Researcher: The target is a two-component hybrid sensor and regulator from Oceanicaulis, possibly just one domain of it. Its sequence is: MTSLIIEDSLIDASLITSALEARGYGDLKVFERAEDALDYIRSDAAKPDFCLVDSRLPGMSGSDFIKLVKKCGKMDGVPCISLSTSNLKDEIRIALEAGADGYFVKPSDLEEYERVIARIIEAHLSA

The starting design is a 68-residue minibinder: SLEARRLAARERELGMEFVYIFNNVPSGSPAARRRLKELYSEGARVQQQRYAAEEEDARRRAAELPPN

Where does it sit on the target?

Modeller: All the structures and binding outcomes here are computed, not measured. The site has a hydrophobic patch formed by the target's helical residues L10, I11, L15, L110 and Y113. Around it lie charged side chains, including D8, E32 and R56 in loops and E111 in a helix. The binder covers this surface with two helices.

Researcher: The first candidate has N to Q at position 68, a binder loop residue with no lasting target contact. What happens?

Modeller: Predicted binding is essentially unchanged. The longer amide doesn't engage the target either, and the starting design remains the parent sequence.

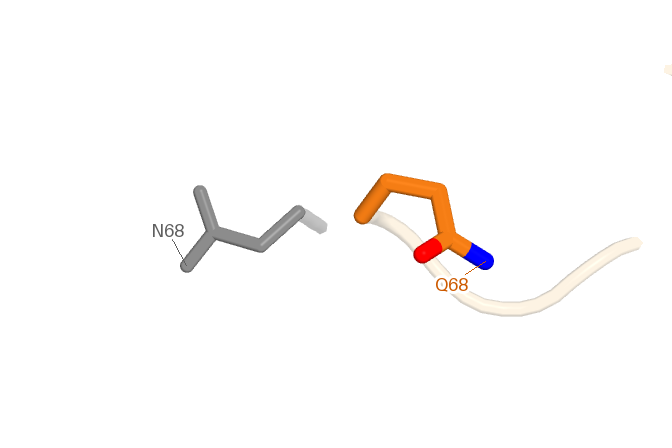
N to Q at position 68, with no target residue near enough to draw; close-ups show old side chains in gray, new ones in orange and target residues in blue. Dashes in these pictures mark polar contacts in a single prediction; some don't hold up in repeat predictions, and the text doesn't count them.

Researcher: What about E to H at position 11 with G to I at position 15? In the first helix, E11 lies near the target's like-charged D8, and G15 grazes its L10 and I11.

Modeller: That candidate comes out far behind in the prediction. H11 has no steady partner, while I15 rests against L10 and I11. Binder R33 gains a salt bridge to target E114, but binder R12 and R50 lose theirs, and Y40 leaves target L15. Bulk in place of glycine may shift the binder, though the edits' effects can't be separated.

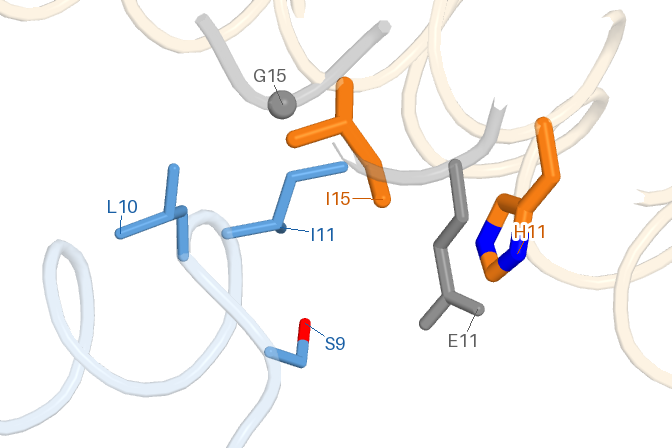
G to I at position 15 and E to H at position 11, with target S9, L10 and I11.

Researcher: In the second helix, take G to M at position 43 and Q to L at position 47. G43 lightly contacts target I11, and Q47 skims target D8, S9 and T85.

Modeller: Predicted binding is much weaker. M43 lies against I11, L47 holds no contact, and binder R12 loses its bridge to target E32. Methionine may crowd a close approach, or leucine may suit the polar surroundings poorly.

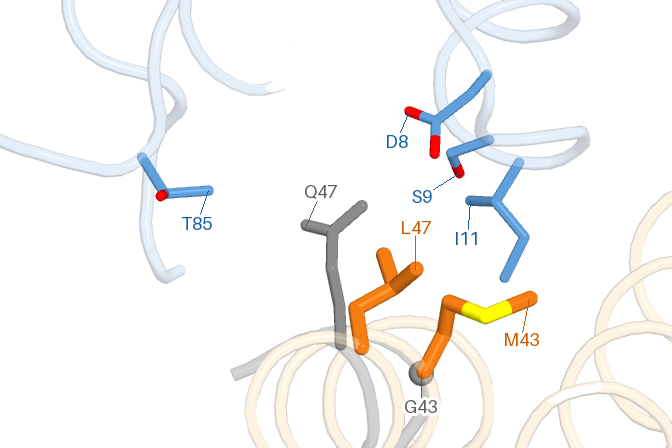
Q to L at position 47 and G to M at position 43, with target D8, S9, I11 and T85.

Researcher: How about F to I at position 18 with R to M at position 33? F18 nestles among target I11, L15 and L110, and R33 forms a salt bridge with target E111.

Modeller: The pair is predicted to impair binding. I18 reaches only I11, and M33 gives up the bridge, just brushing L110. New contacts from binder M16, Q47 and E54 to target L10, D12 and R56, respectively, don't compensate. Both the reduced hydrophobic coverage and the lost charge could contribute.

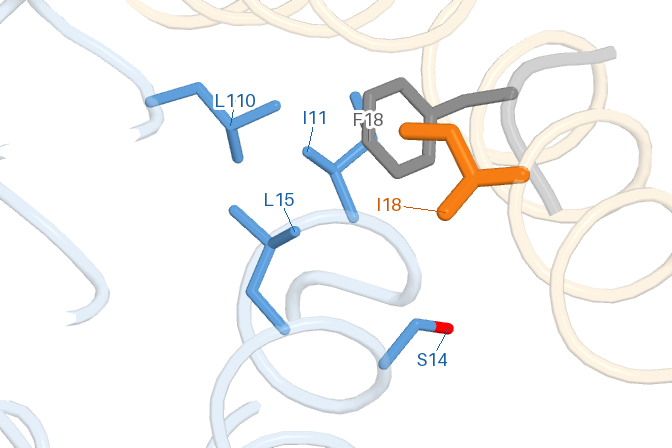
F to I at position 18, with target I11, S14, L15 and L110.

Researcher: And R to P at position 33 with K to F at position 37? Both original residues pair with target E111, and K37 also lies against it.

Modeller: The predicted effect is strongly negative. Both bridges vanish, P33 has no stable contact, and F37 only grazes target L110. Leaving E111 without these partners probably hurts, and proline may also disturb the second helix.

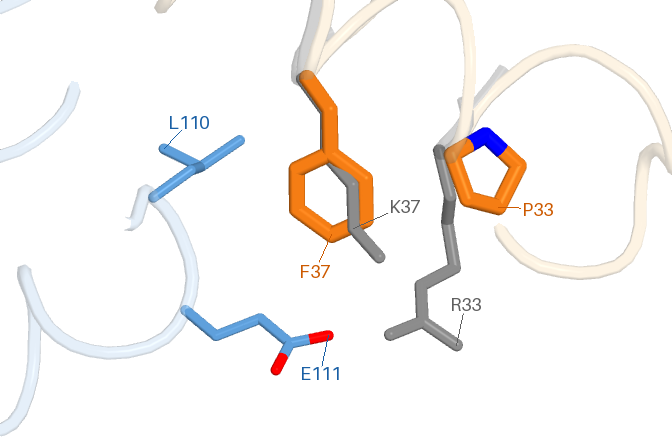
K to F at position 37 and R to P at position 33, with target L110 and E111.

Researcher: Binder Y51 leans on target R56. What does Y to R at position 51 do?

Modeller: It comes out level in the prediction and isn't kept. R51 still lies along R56, hydrogen-bonds to its backbone, and forms salt bridges with target D8 and D54. However, it approaches the target's positive K106, and binder R12 loses its bridge to E32, so gains and costs may cancel.

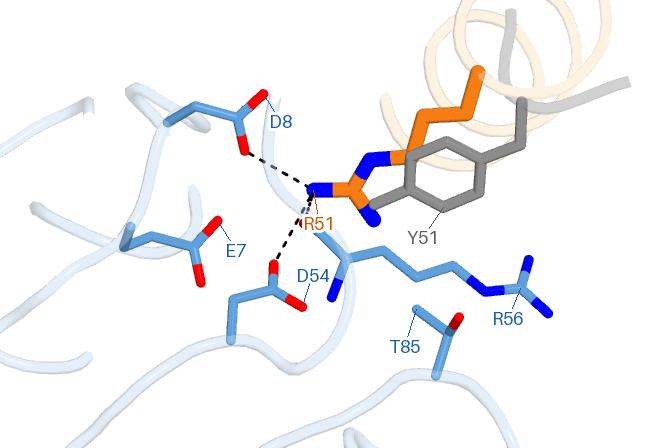
Y to R at position 51, with target E7, D8, D54, R56 and T85.

Researcher: What about R to P at position 12, where the arginine pairs with target E32?

Modeller: That edit is predicted to diminish binding. P12 loses the bridge and makes only glancing contact with target L10. Since the previous candidate loses that bridge at no net cost, I suspect strain in the first helix: proline lacks the backbone NH that helical hydrogen bonding needs.

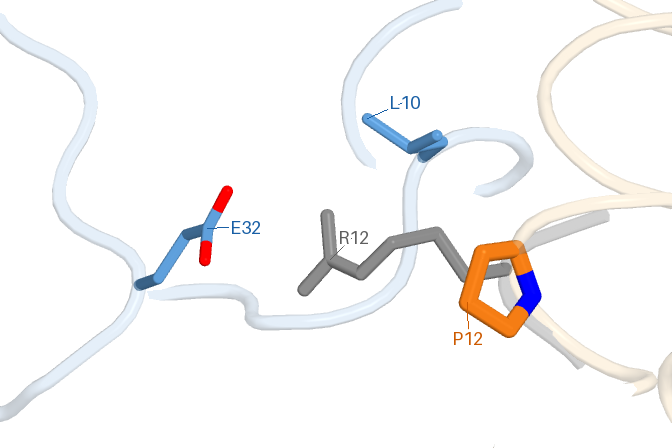
R to P at position 12, with target L10 and E32.

Researcher: Consider S to G at position 1, where the serine has no regular contact with the target.

Modeller: Predicted binding is stronger, and this candidate becomes the parent sequence. G1 has no steady partner either, so the contacts don't explain the gain.

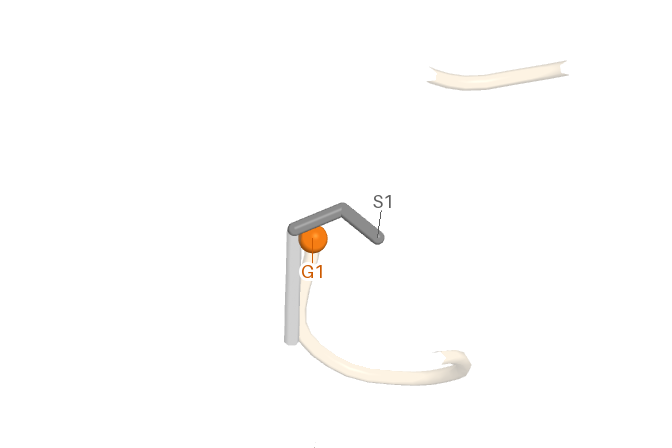
S to G at position 1, with no target residue close enough to draw.

Researcher: And E to G at position 64, a loop residue that also makes no lasting contact?

Modeller: It comes out ahead in the prediction, so G64 joins G1 in the parent sequence. The glycine doesn't engage the target, and again the interface offers no explanation.

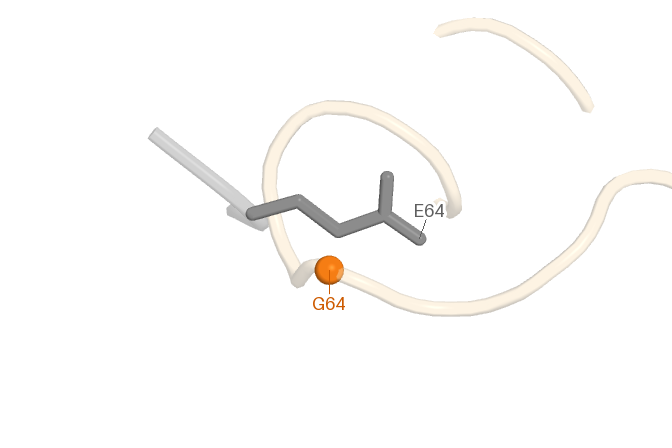
E to G at position 64, with no target residue within drawing range.

Researcher: What happens with F to H at position 18, replacing the ring that sits against target I11, L15 and L110?

Modeller: It is predicted to impair binding severely. H18 keeps I11 and L15 but loses L110. A smaller, more polar ring is probably a poor match for these hydrocarbon side chains, which offer its nitrogens no hydrogen bonds.

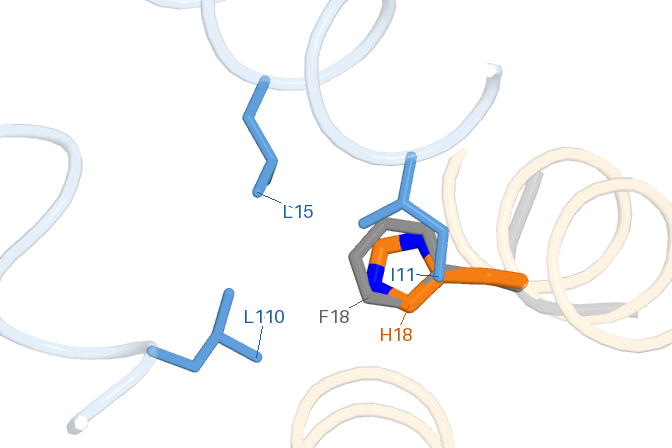
F to H at position 18, with target I11, L15 and L110.

Researcher: E to R at position 3 reverses a charge in the first helix, where E3 has no steady target partner. How does that fare?

Modeller: The predicted effect is neutral, and E3 stays. Arginine finds no partner either, so charge here seems to matter little.

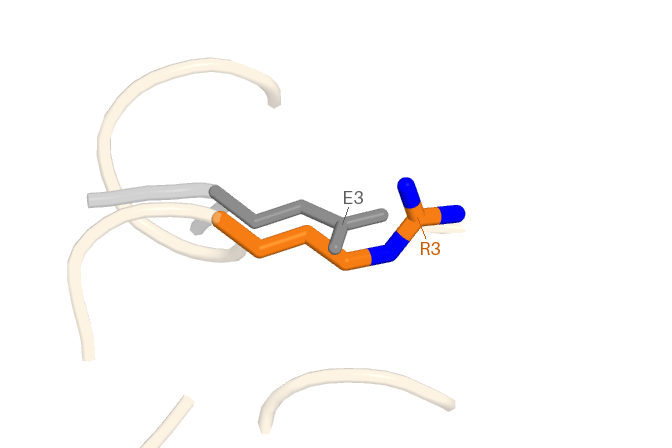
E to R at position 3, with no target residue near enough to show.

Researcher: What about Y to R at position 51 in the current parent sequence, where tyrosine still rests on target R56?

Modeller: Predicted binding again stays about the same, so Y51 remains. R51 bridges to target D8 and D54, lies against R56 and hydrogen-bonds to its backbone. The new charge pairs may only repay the cost of shedding water.

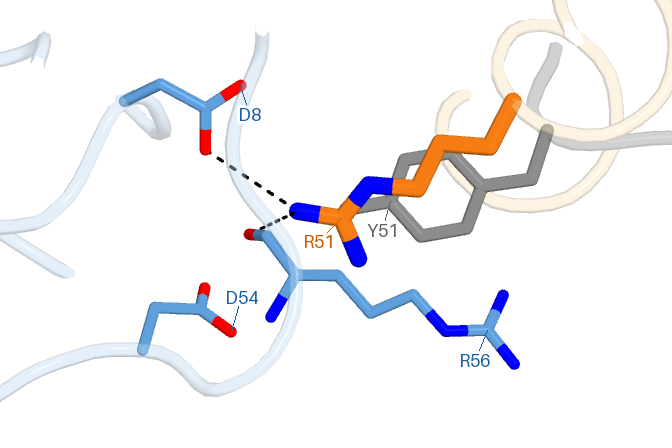
Y to R at position 51, with target D8, D54 and R56.

Researcher: And E to I at position 3, replacing that same unengaged glutamate?

Modeller: The candidate ties with the parent sequence in the prediction and isn't adopted. Binder R12 picks up contact with target L10, but I3 makes no steady contact, consistent with a position outside the interface.

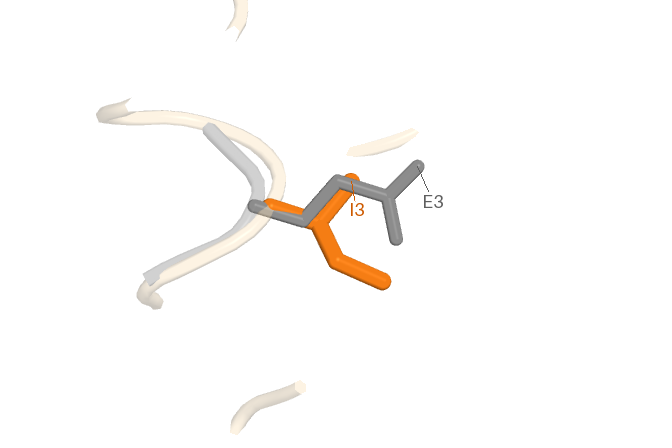
E to I at position 3, with no target residue close enough to appear.

Researcher: Take Y to L at position 40. The tyrosine contacts target I11, L15, S108, L110 and Y113, and hydrogen-bonds to the backbone of P107.

Modeller: Predicted binding is weaker. L40 retains only L110 and Y113. Binder L36 gains contact with target L110, but F18 loses it, and K37 no longer rests against target E111. Leucine likely lacks the reach to span this patch, and it has no hydroxyl for the hydrogen bond.

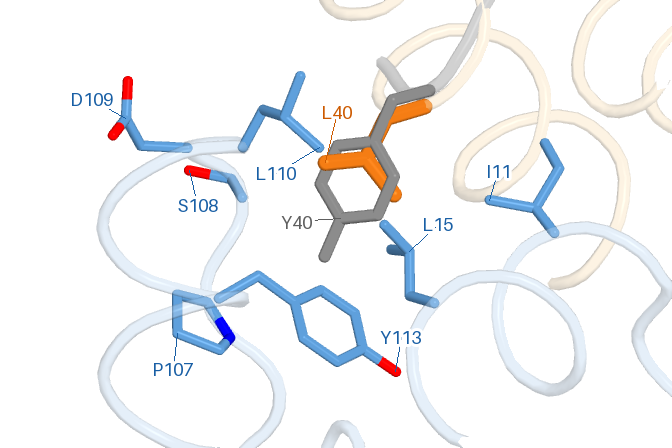
Y to L at position 40, with target I11, L15, P107, S108, D109, L110 and Y113.

Researcher: How about V to L at position 19 with Y to E at position 51? V19 sits against target L10, and Y51 against target R56.

Modeller: This candidate comes out behind in the prediction. L19 leaves L10 and merely brushes target S14. E51 lies against R56 and forms a salt bridge with it, while binder E55 loses its own. One bridge may simply replace another while a hydrophobic contact is lost, but neither edit can be blamed alone.

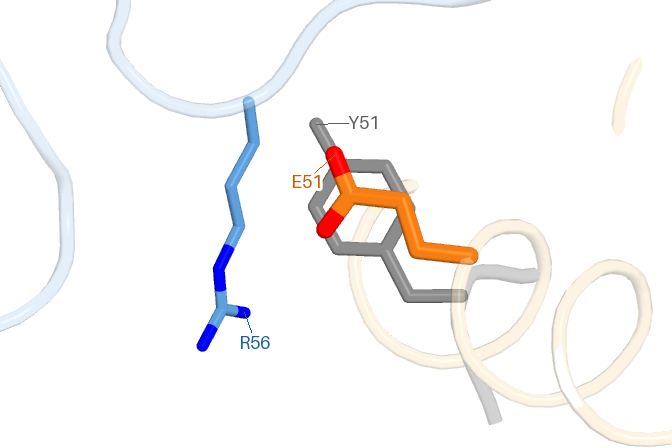
Y to E at position 51, with target R56.

Researcher: What of G to S at position 28 with E to D at position 55? G28 is a loop residue with no lasting contact, and E55 pairs with target R56.

Modeller: Together they are predicted to boost binding, and both enter the parent sequence. S28 stays unengaged, D55 keeps the bridge, and binder Y40 loses contact with target S108. The shorter acid might form the bridge with less loss of freedom, or serine might steady the loop. The contacts don't settle it.

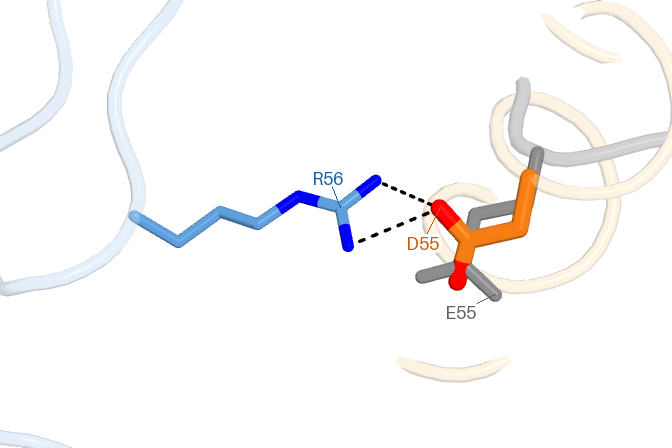
E to D at position 55, with target R56.

Researcher: Consider R to K at position 12 with Y to Q at position 51. R12 contacts target L10 and bridges to E32, while Y51 lies against target R56, with a backbone hydrogen bond to it.

Modeller: There is no appreciable change in predicted binding, so the parent sequence stands. K12 loses the bridge and only skims L10, while Q51 preserves both interactions with R56. This suggests that neither the E32 bridge nor a ring at 51 is essential.

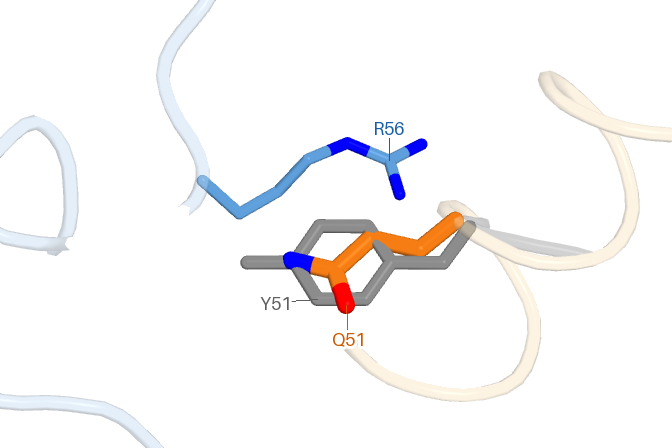
Y to Q at position 51, with target R56.

Researcher: And F to A at position 18, where phenylalanine spans target I11, L15 and L110?

Modeller: The predicted effect is large and negative. A18 touches only I11. Binder Y40 trades target I11 for S108, and binder R33 gains a bridge to target E114. Removing the ring probably leaves a hollow over the hydrophobic patch.

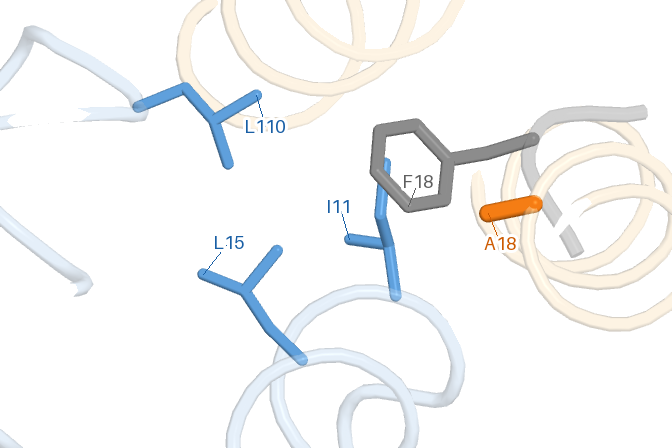
F to A at position 18, with target I11, L15 and L110.

Researcher: Which design is best overall?

Modeller: The one carrying S to G at position 1, G to S at position 28, E to D at position 55 and E to G at position 64. It comes out far ahead of the start in the prediction, with a confidently modelled interface. Its sequence is: GLEARRLAARERELGMEFVYIFNNVPSSSPAARRRLKELYSEGARVQQQRYAAEDEDARRRAAGLPPN

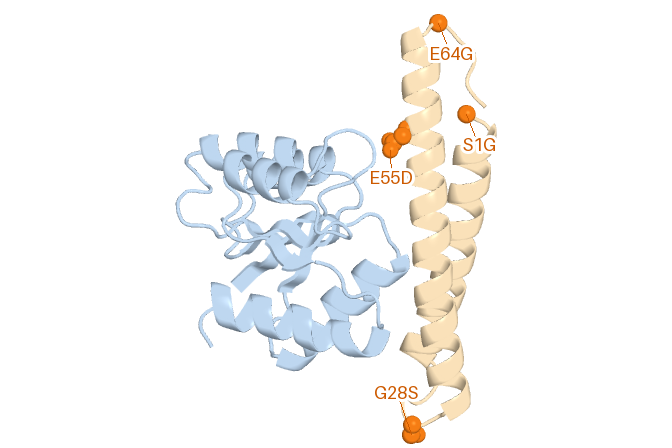
The whole final complex, with the target pale blue, the binder pale orange and side chains that differ from the start as orange spheres.

Researcher: So what does this target want from a binder?

Modeller: The predictions favor large aromatic side chains over its hydrophobic patch. Binder F18 spans target I11, L15 and L110, and Y40 combines broad packing with a hydrogen bond to the target's P107 backbone. Binder V19 and F22 extend that surface, though no candidate isolates their contributions.

Around the patch, the favored design matches charges: binder K37 with target E111, R50 with target D8, and E54 and D55 with target R56. Binder R12's bridge to E32 appears dispensable, and position 51 accommodates tyrosine, arginine or glutamine. The predictions also favor G1, G64, and S28 together with D55, for reasons the contacts leave open.

They argue against smaller or more polar residues at 18, leucine at 40 and proline in the helices. On the less certain evidence of paired edits, they also disfavor adding bulk at G15 or G43 and removing the positive charges facing target E111.